User: How can a small protein grip a helical surface where greasy side chains lie among charged and polar ones? My target is a thioredoxin domain-containing protein, and the binder is a 94-residue minibinder.

Target: MNGKVSRNPMSIRTHLQSKDLERIQDNYIIFGYTPFCGTCKLAEKMLDIVNMSLKLDILKLDLNYYESLSTQYKISSVPVLIIVKDNEVVDTIFRFESVTSIYEILSKSIDE

Starting binder: NDGKHIIKVREEDKNGNIAEGILIVEGGGKKVKIDIKIKPKEDNLSPDQRKEIEDLKKISEDFLIFLARKGASPDDLRPFLAFFLRILLDEVNQ

Structure prediction before any mutation:
Amino acid sequence: MNGKVSRNPMSIRTHLQSKDLERIQDNYIIFGYTPFCGTCKLAEKMLDIVNMSLKLDILKLDLNYYESLSTQYKISSVPVLIIVKDNEVVDTIFRFESVTSIYEILSKSIDE
Amino acid sequence: NDGKHIIKVREEDKNGNIAEGILIVEGGGKKVKIDIKIKPKEDNLSPDQRKEIEDLKKISEDFLIFLARKGASPDDLRPFLAFFLRILLDEVNQ
């Protein structure tokens, strides 16, 4: 882009902790939860089932310790999936309706 | 792949709880039958545990059917069935 000096492609990384940054590259999934979330345990198991097939890099974050992430990306509820490609958030999913739908959403994000 | 394939897996944990699964795949995944049974050593599961086990069982069955219909081989499906039985056993021990 001729008119652009730079974009901040690392903006999501500024909301992560150093321990998280050691575990990821440019493409990964964030699963956001809190300890008192009644539906998060099942959602996590659905994700683990799908990821046995897809083998994606997943960060599972207790969002109580990631307030700036929630604020910046308007994370209003848990559980949540945040899809990161090339260090940019490309999708945010709040509905864990079926393993098949999660599989299809995540599978498409890999291909693109 | 047009034939009938029967996959049986049994898992037992250190507490004597048993999970068993039978997966029958015919026509390369066009017909899929699943039977998963959980046999806790003691019948002391809470209502919340029973609900979670039922939810996980249905989720596991649905995904196995999905994978079979996409053409996953018996060799691929067996580890998934084993993994799901282990998840169910872990829930029994919660």

Model: It has to cover exposed hydrocarbon without crowding it or leaving buried polar groups unpaired. The starting binder lays two helices across the site. Every structure and effect here comes from computational prediction, with no experiment to confirm it.

User: What does the swap E91M do in binder helix 2?

Model: It is predicted to be damaging. E91 forms a salt bridge with target K45, which neutral methionine cannot make. The variant has no reliable placement, so the cause is uncertain. The starting design remains the incumbent, the best so far, on which the next trial builds.

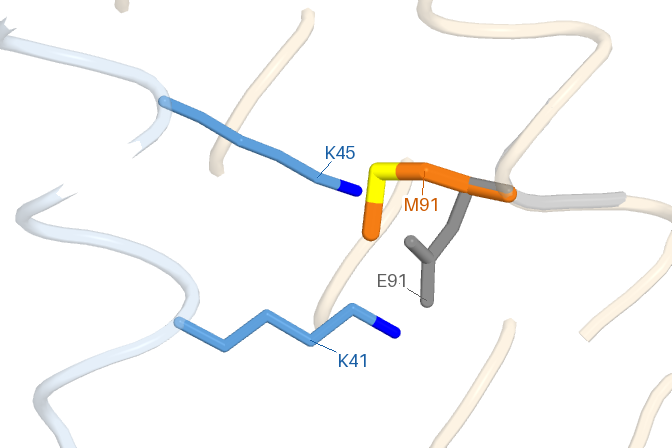
E91M overlaid on the earlier pose, with the old side chain gray, the new one orange, and target K41 and K45 blue. Dashes in these pictures mark polar contacts in a single prediction; the text goes by what most predictions agree on, which may be fewer bonds.

User: And I59D, in helix 1?

Model: The modelled interface improves, and this variant becomes the incumbent. I59 rests against target V99. Aspartate keeps that contact, adds target S98 and hydrogen-bonds to the V99 backbone. That bond plausibly outweighs the contact that binder F63 loses with target V50.

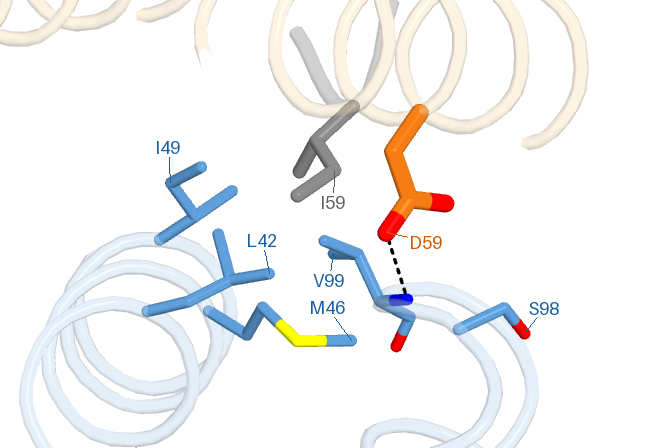
I59D beside target L42, M46, I49, S98 and V99.

User: What about D59L, S60F, F63A and Q94D together?

Model: The predicted effect is strongly negative, with no dependable pose. Leucine cannot make D59's hydrogen bond, and alanine removes the ring lying against target I49, V99, T100 and Y103. Binder S60 and Q94 only graze the target beforehand. The trial cannot divide the blame among these swaps.

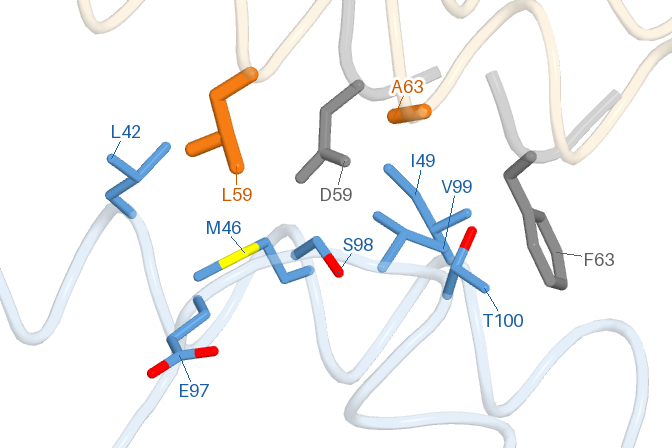
D59L and F63A amid target residues including I49, S98, V99 and T100.

User: How does E91R fare?

Model: The modelled interface deteriorates. The salt bridge to target K45 disappears, and arginine finds no lasting partner. A positive side chain is probably a poor neighbor for that lysine.

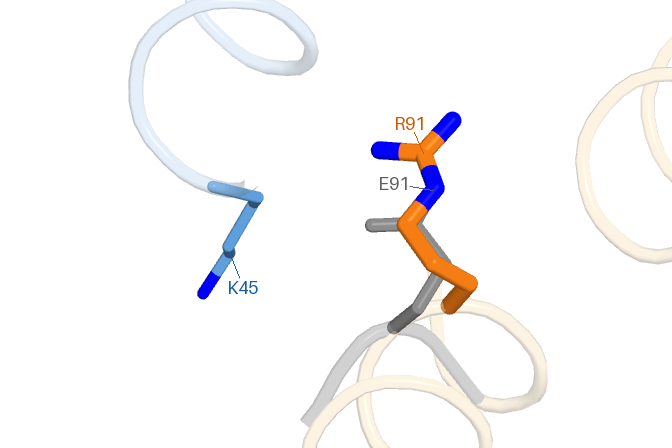
E91R with target K45.

User: What happens with K8E and E61K?

Model: The pair is predicted to be tolerated, and the incumbent stays. These charge reversals, in strand 1 and helix 1, involve positions that engage the target neither before nor after. Binder K70 gains contact with target Y103, to no evident benefit.

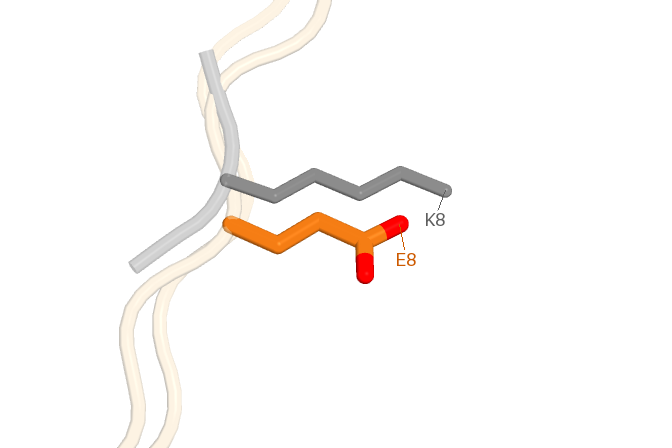
K8E, with no target residue near enough to draw.

User: And L56K, in helix 1?

Model: It is predicted to be severely damaging. L56 sits against target L42, a match of two hydrocarbon side chains, and the lysine variant cannot be placed with confidence. The likely cost is pushing a charge into an oily contact.

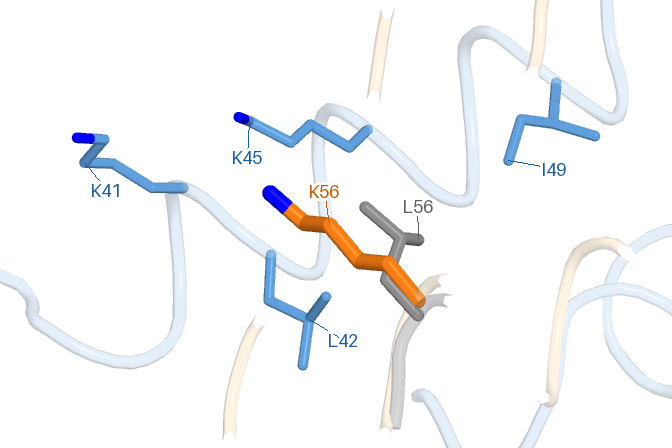
L56K overlaid on the earlier pose, near target K41, L42, K45 and I49.

User: What does F63R do?

Model: The modelled interface deteriorates sharply. From helix 1, F63 spans target I49, V99, T100 and Y103, and with arginine no credible pose emerges. Arginine has reach, but its charged tip presumably cannot replace a nonpolar ring on this largely hydrophobic surface.

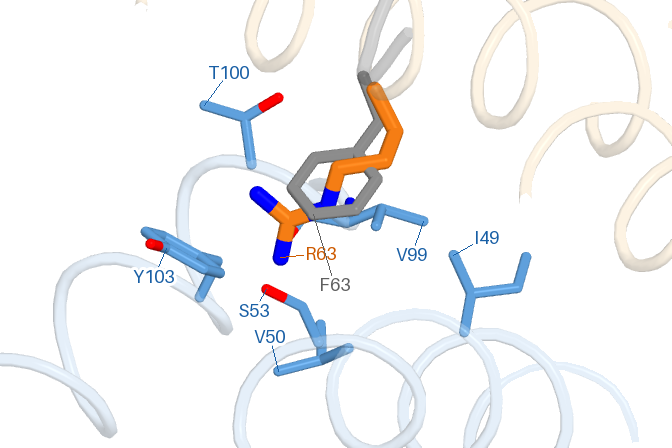
F63R overlaid on the earlier pose, among target I49, V50, S53, V99, T100 and Y103.

User: How about D90Y, in helix 2?

Model: The predicted effect is negative. D90 only brushes target K45, whereas tyrosine lies against it, and binder F66 gains contact with target E104. These additions do not explain the decline, but they show that more contact need not mean a better design.

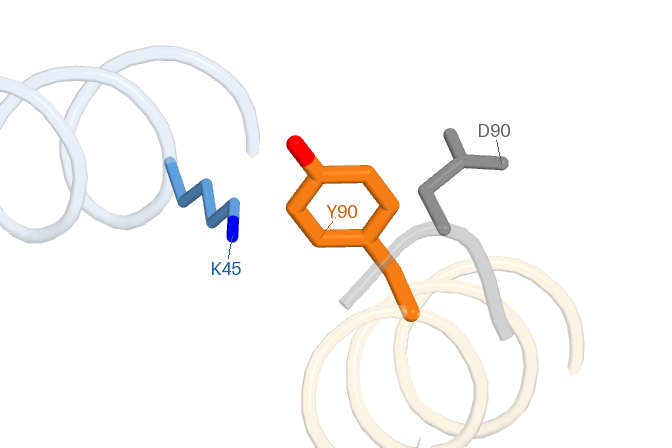
D90Y next to target K45.

User: And V92L?

Model: The predicted effect is neutral, so the incumbent keeps valine. Neither side chain has a stable target contact from this helix 2 position, so the extra carbon seems to have nothing to act on.

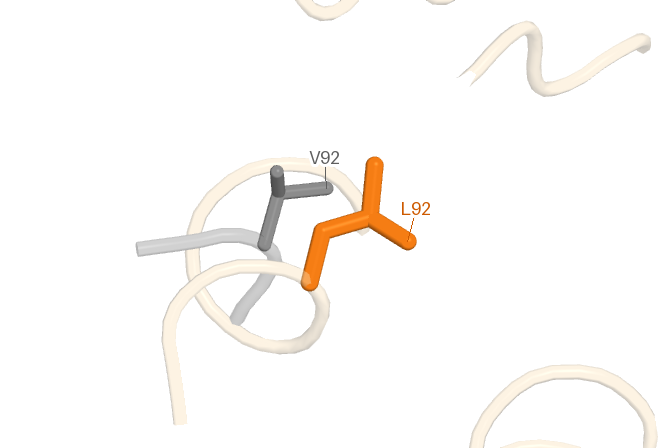
V92L, with no target residue within drawing distance.

User: What does E91M do on the present incumbent?

Model: It is predicted to be highly advantageous, and it is carried forward. The salt bridge gives way to methionine packing against target K45, probably along the lysine's hydrocarbon stem. The only sequence difference from the first trial is binder D59. Perhaps its backbone hydrogen bond settles the binder enough for methionine to be useful. A swap's predicted value can reverse with its background.

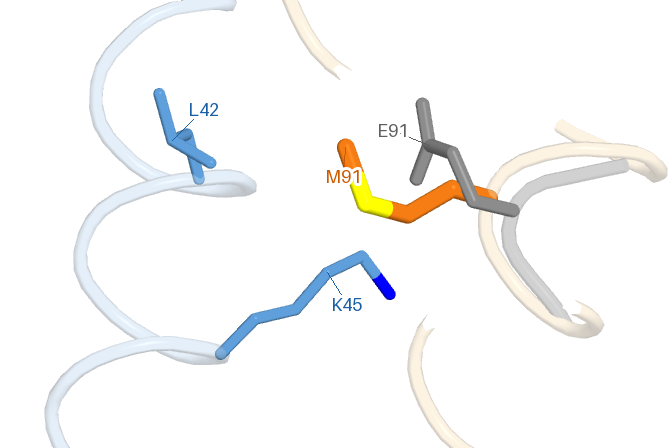
E91M beside target L42 and K45.

User: What about F63I, F66L, F83L and I87V together?

Model: They are predicted to be very damaging. In helix 1, F63 and F66 cover the area around target T100 and Y103. In helix 2, F83 meets target D48, I49 and M52, while I87 meets target K45 and I49. Every replacement is hydrophobic but smaller, and the pose becomes uncertain. Size and shape seem to matter, though no single swap can be blamed.

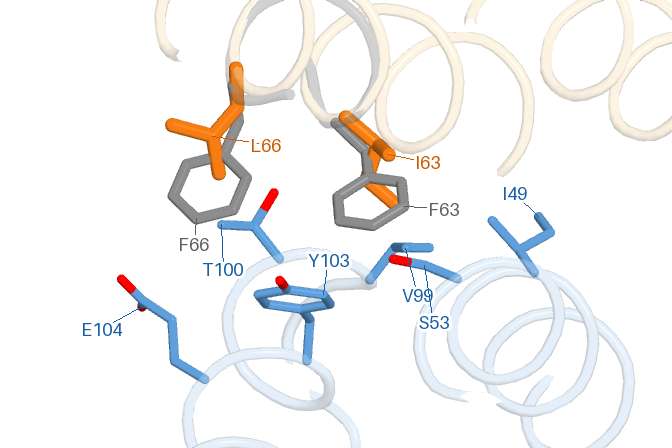
F63I and F66L overlaid on the earlier pose, with target I49, S53, V99, T100, Y103 and E104.

User: And Q94R, at the binder's C-terminus?

Model: The modelled interface deteriorates. Neither residue holds a target contact, so the contacts offer no explanation. Repulsion from nearby target lysines is only a possibility.

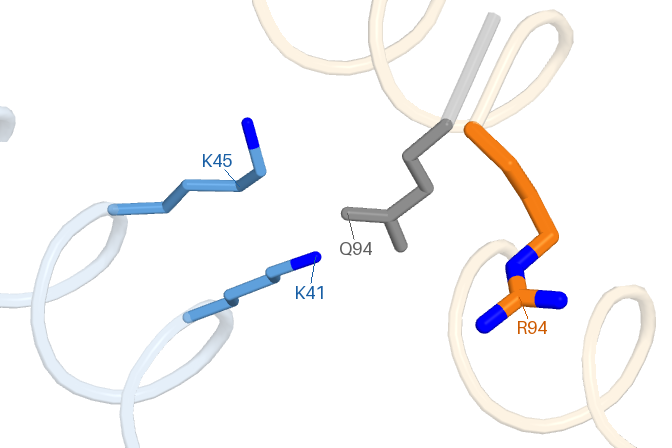
Q94R with target K41 and K45.

User: How do the binder swaps D48E and F83Y fare?

Model: Their predicted effect is negative. Binder position 48, in helix 1, stays off the interface, and Y83 meets the same target D48, I49 and M52 as F83. The added hydroxyl may be costly to bury, but this trial does not isolate it.

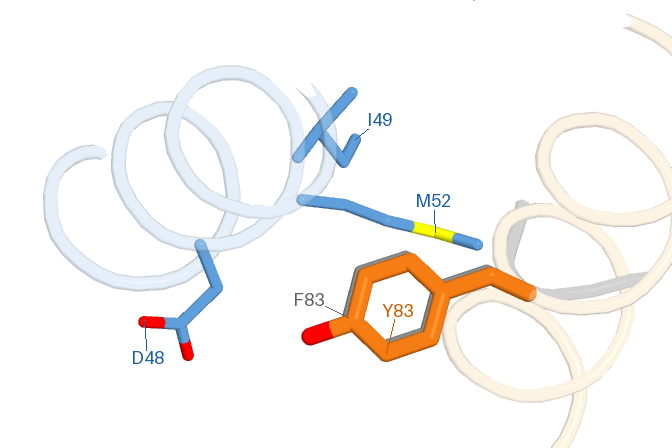
F83Y against target D48, I49 and M52.

User: What follows from F66V with K70G?

Model: The modelled interface deteriorates greatly. F66 lies across target T100, Y103 and E104, whereas valine scarcely reaches T100. Glycine gives up K70's light touch on target Y103 and may loosen helix 1. Uncovering this patch is a plausible cause, and either swap could contribute.

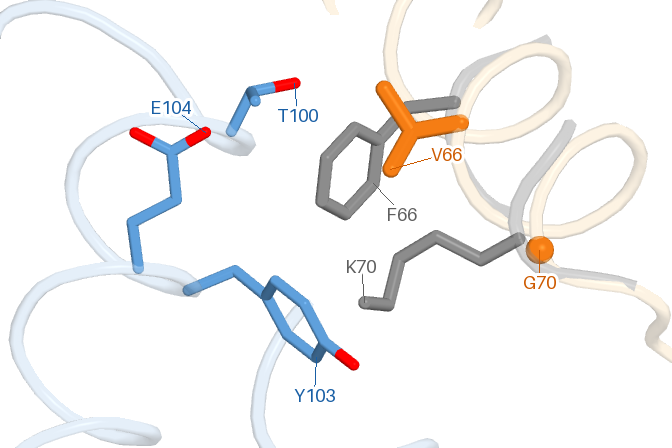
F66V and K70G near target T100, Y103 and E104.

User: And M91V?

Model: It is predicted to be heavily damaging. Methionine rests against target K45, while valine hardly meets it. Hydrophobicity alone appears insufficient: valine is short, and its branching near the backbone also suits a helix less well.

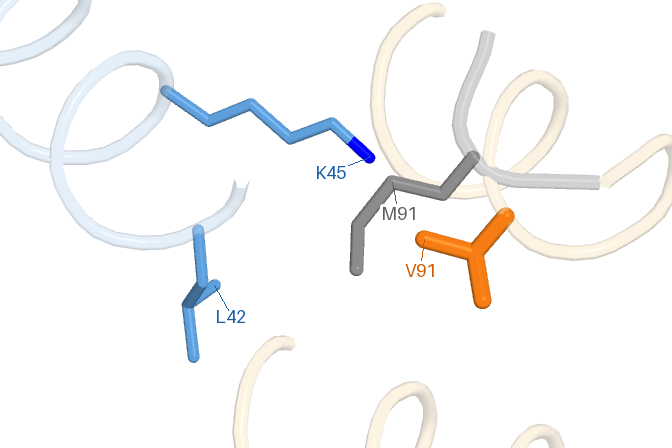
M91V beside target L42 and K45.

User: What does D62P do in helix 1?

Model: The predicted effect is negative. D62's faint contact with target T100 vanishes, and binder F63 and F66 lose T100 too, while F83 loses target I49. Binder F63, L67 and F80 pick up target V50, S53 and I49, respectively. Proline lacks the backbone NH used in helical hydrogen bonding, so distortion may underlie this shift.

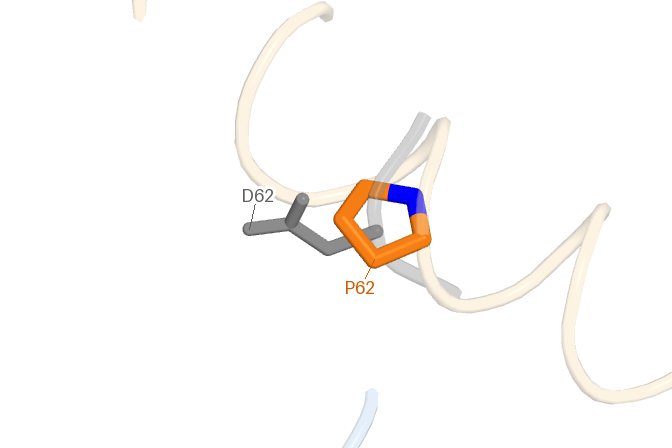
D62P, with no target residue close enough to show.

User: How about S60I with F80L?

Model: The pair is predicted to be advantageous and gives a new incumbent. In helix 1, isoleucine settles against target I49, which serine only skims. In helix 2, L80 keeps target M52 but loses S53. Binder L67 gains target Y103, and F83 loses target I49. The packing may be better distributed, but neither swap earns the credit alone.

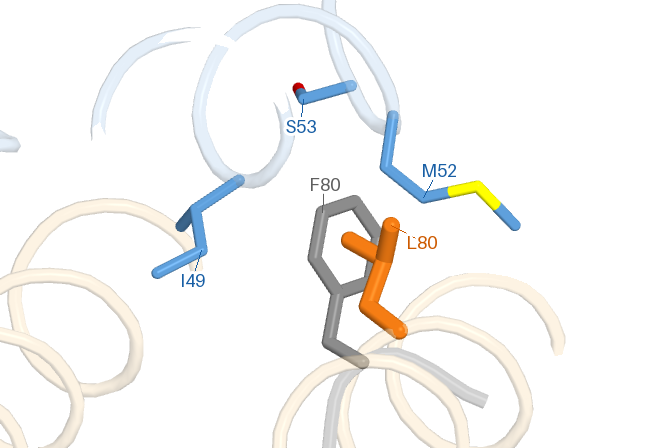
F80L with target I49, M52 and S53.

User: And I60S, P79K, L80I and F84I together?

Model: The modelled interface improves, and these swaps are kept. Serine returns to skimming target I49, and K79, like proline, only brushes target M52. I80 reaches target S53 as well as M52, while I84 keeps target I49 and gives up M52. Binder L56 regains target K45, and F83 regains target I49. The isoleucines may let helix 2 fit more closely, though the gain belongs to the whole set.

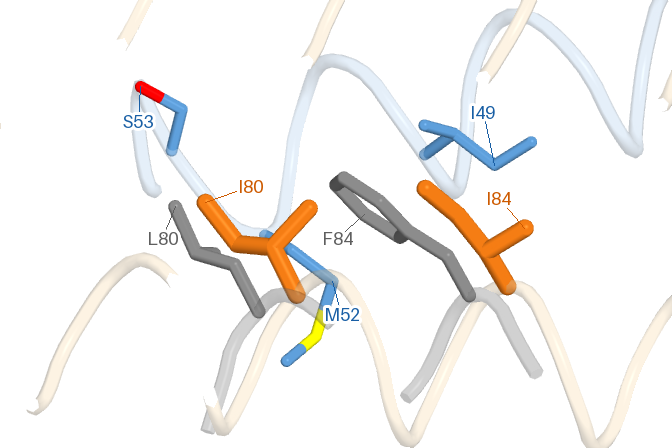
L80I and F84I facing target I49, M52 and S53.

User: Which design is best overall?

Model: This last incumbent, whose predicted interface is confident and far better than the starting one. It carries I59D, P79K, F80I, F84I and E91M.

Final binder: NDGKHIIKVREEDKNGNIAEGILIVEGGGKKVKIDIKIKPKEDNLSPDQRKEIEDLKKDSEDFLIFLARKGASPDDLRKILAFILRILLDMVNQ

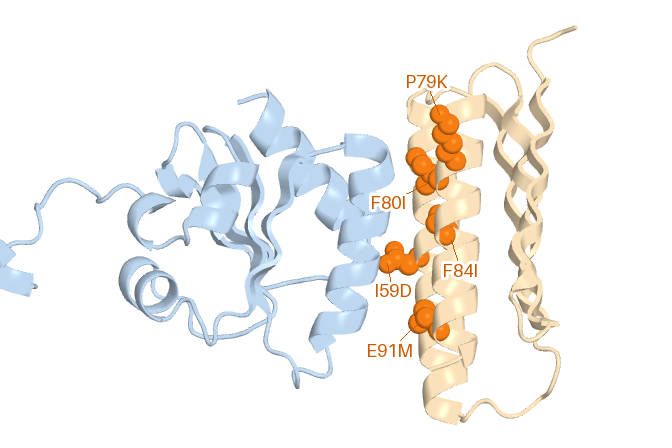
The final complex, with the target pale blue, the binder pale orange and side chains that differ from the start as orange spheres.

User: So what does this target want from a binder?

Model: The predictions favor a hydrophobic face across two helices, with a polar anchor. On helix 1, that means leucine at 56 against target L42 and K45, and aspartate at 59 bonding to the backbone of target V99. Phenylalanines at 63 and 66 cover target I49, V50, V99, T100, Y103 and E104, with binder L67 also meeting Y103.

On helix 2, they favor I80, F83, I84 and I87 over the target stretch from K45 to S53, although the evidence there, as for F66, comes from combined swaps. With D59 present, position 91 does best with a long, flexible methionine against target K45.

They disfavor positive charge at binder 56, 63, 91 and 94, valine at 91, tyrosine at 90, proline at 62, and shrinking the main hydrophobic side chains all at once.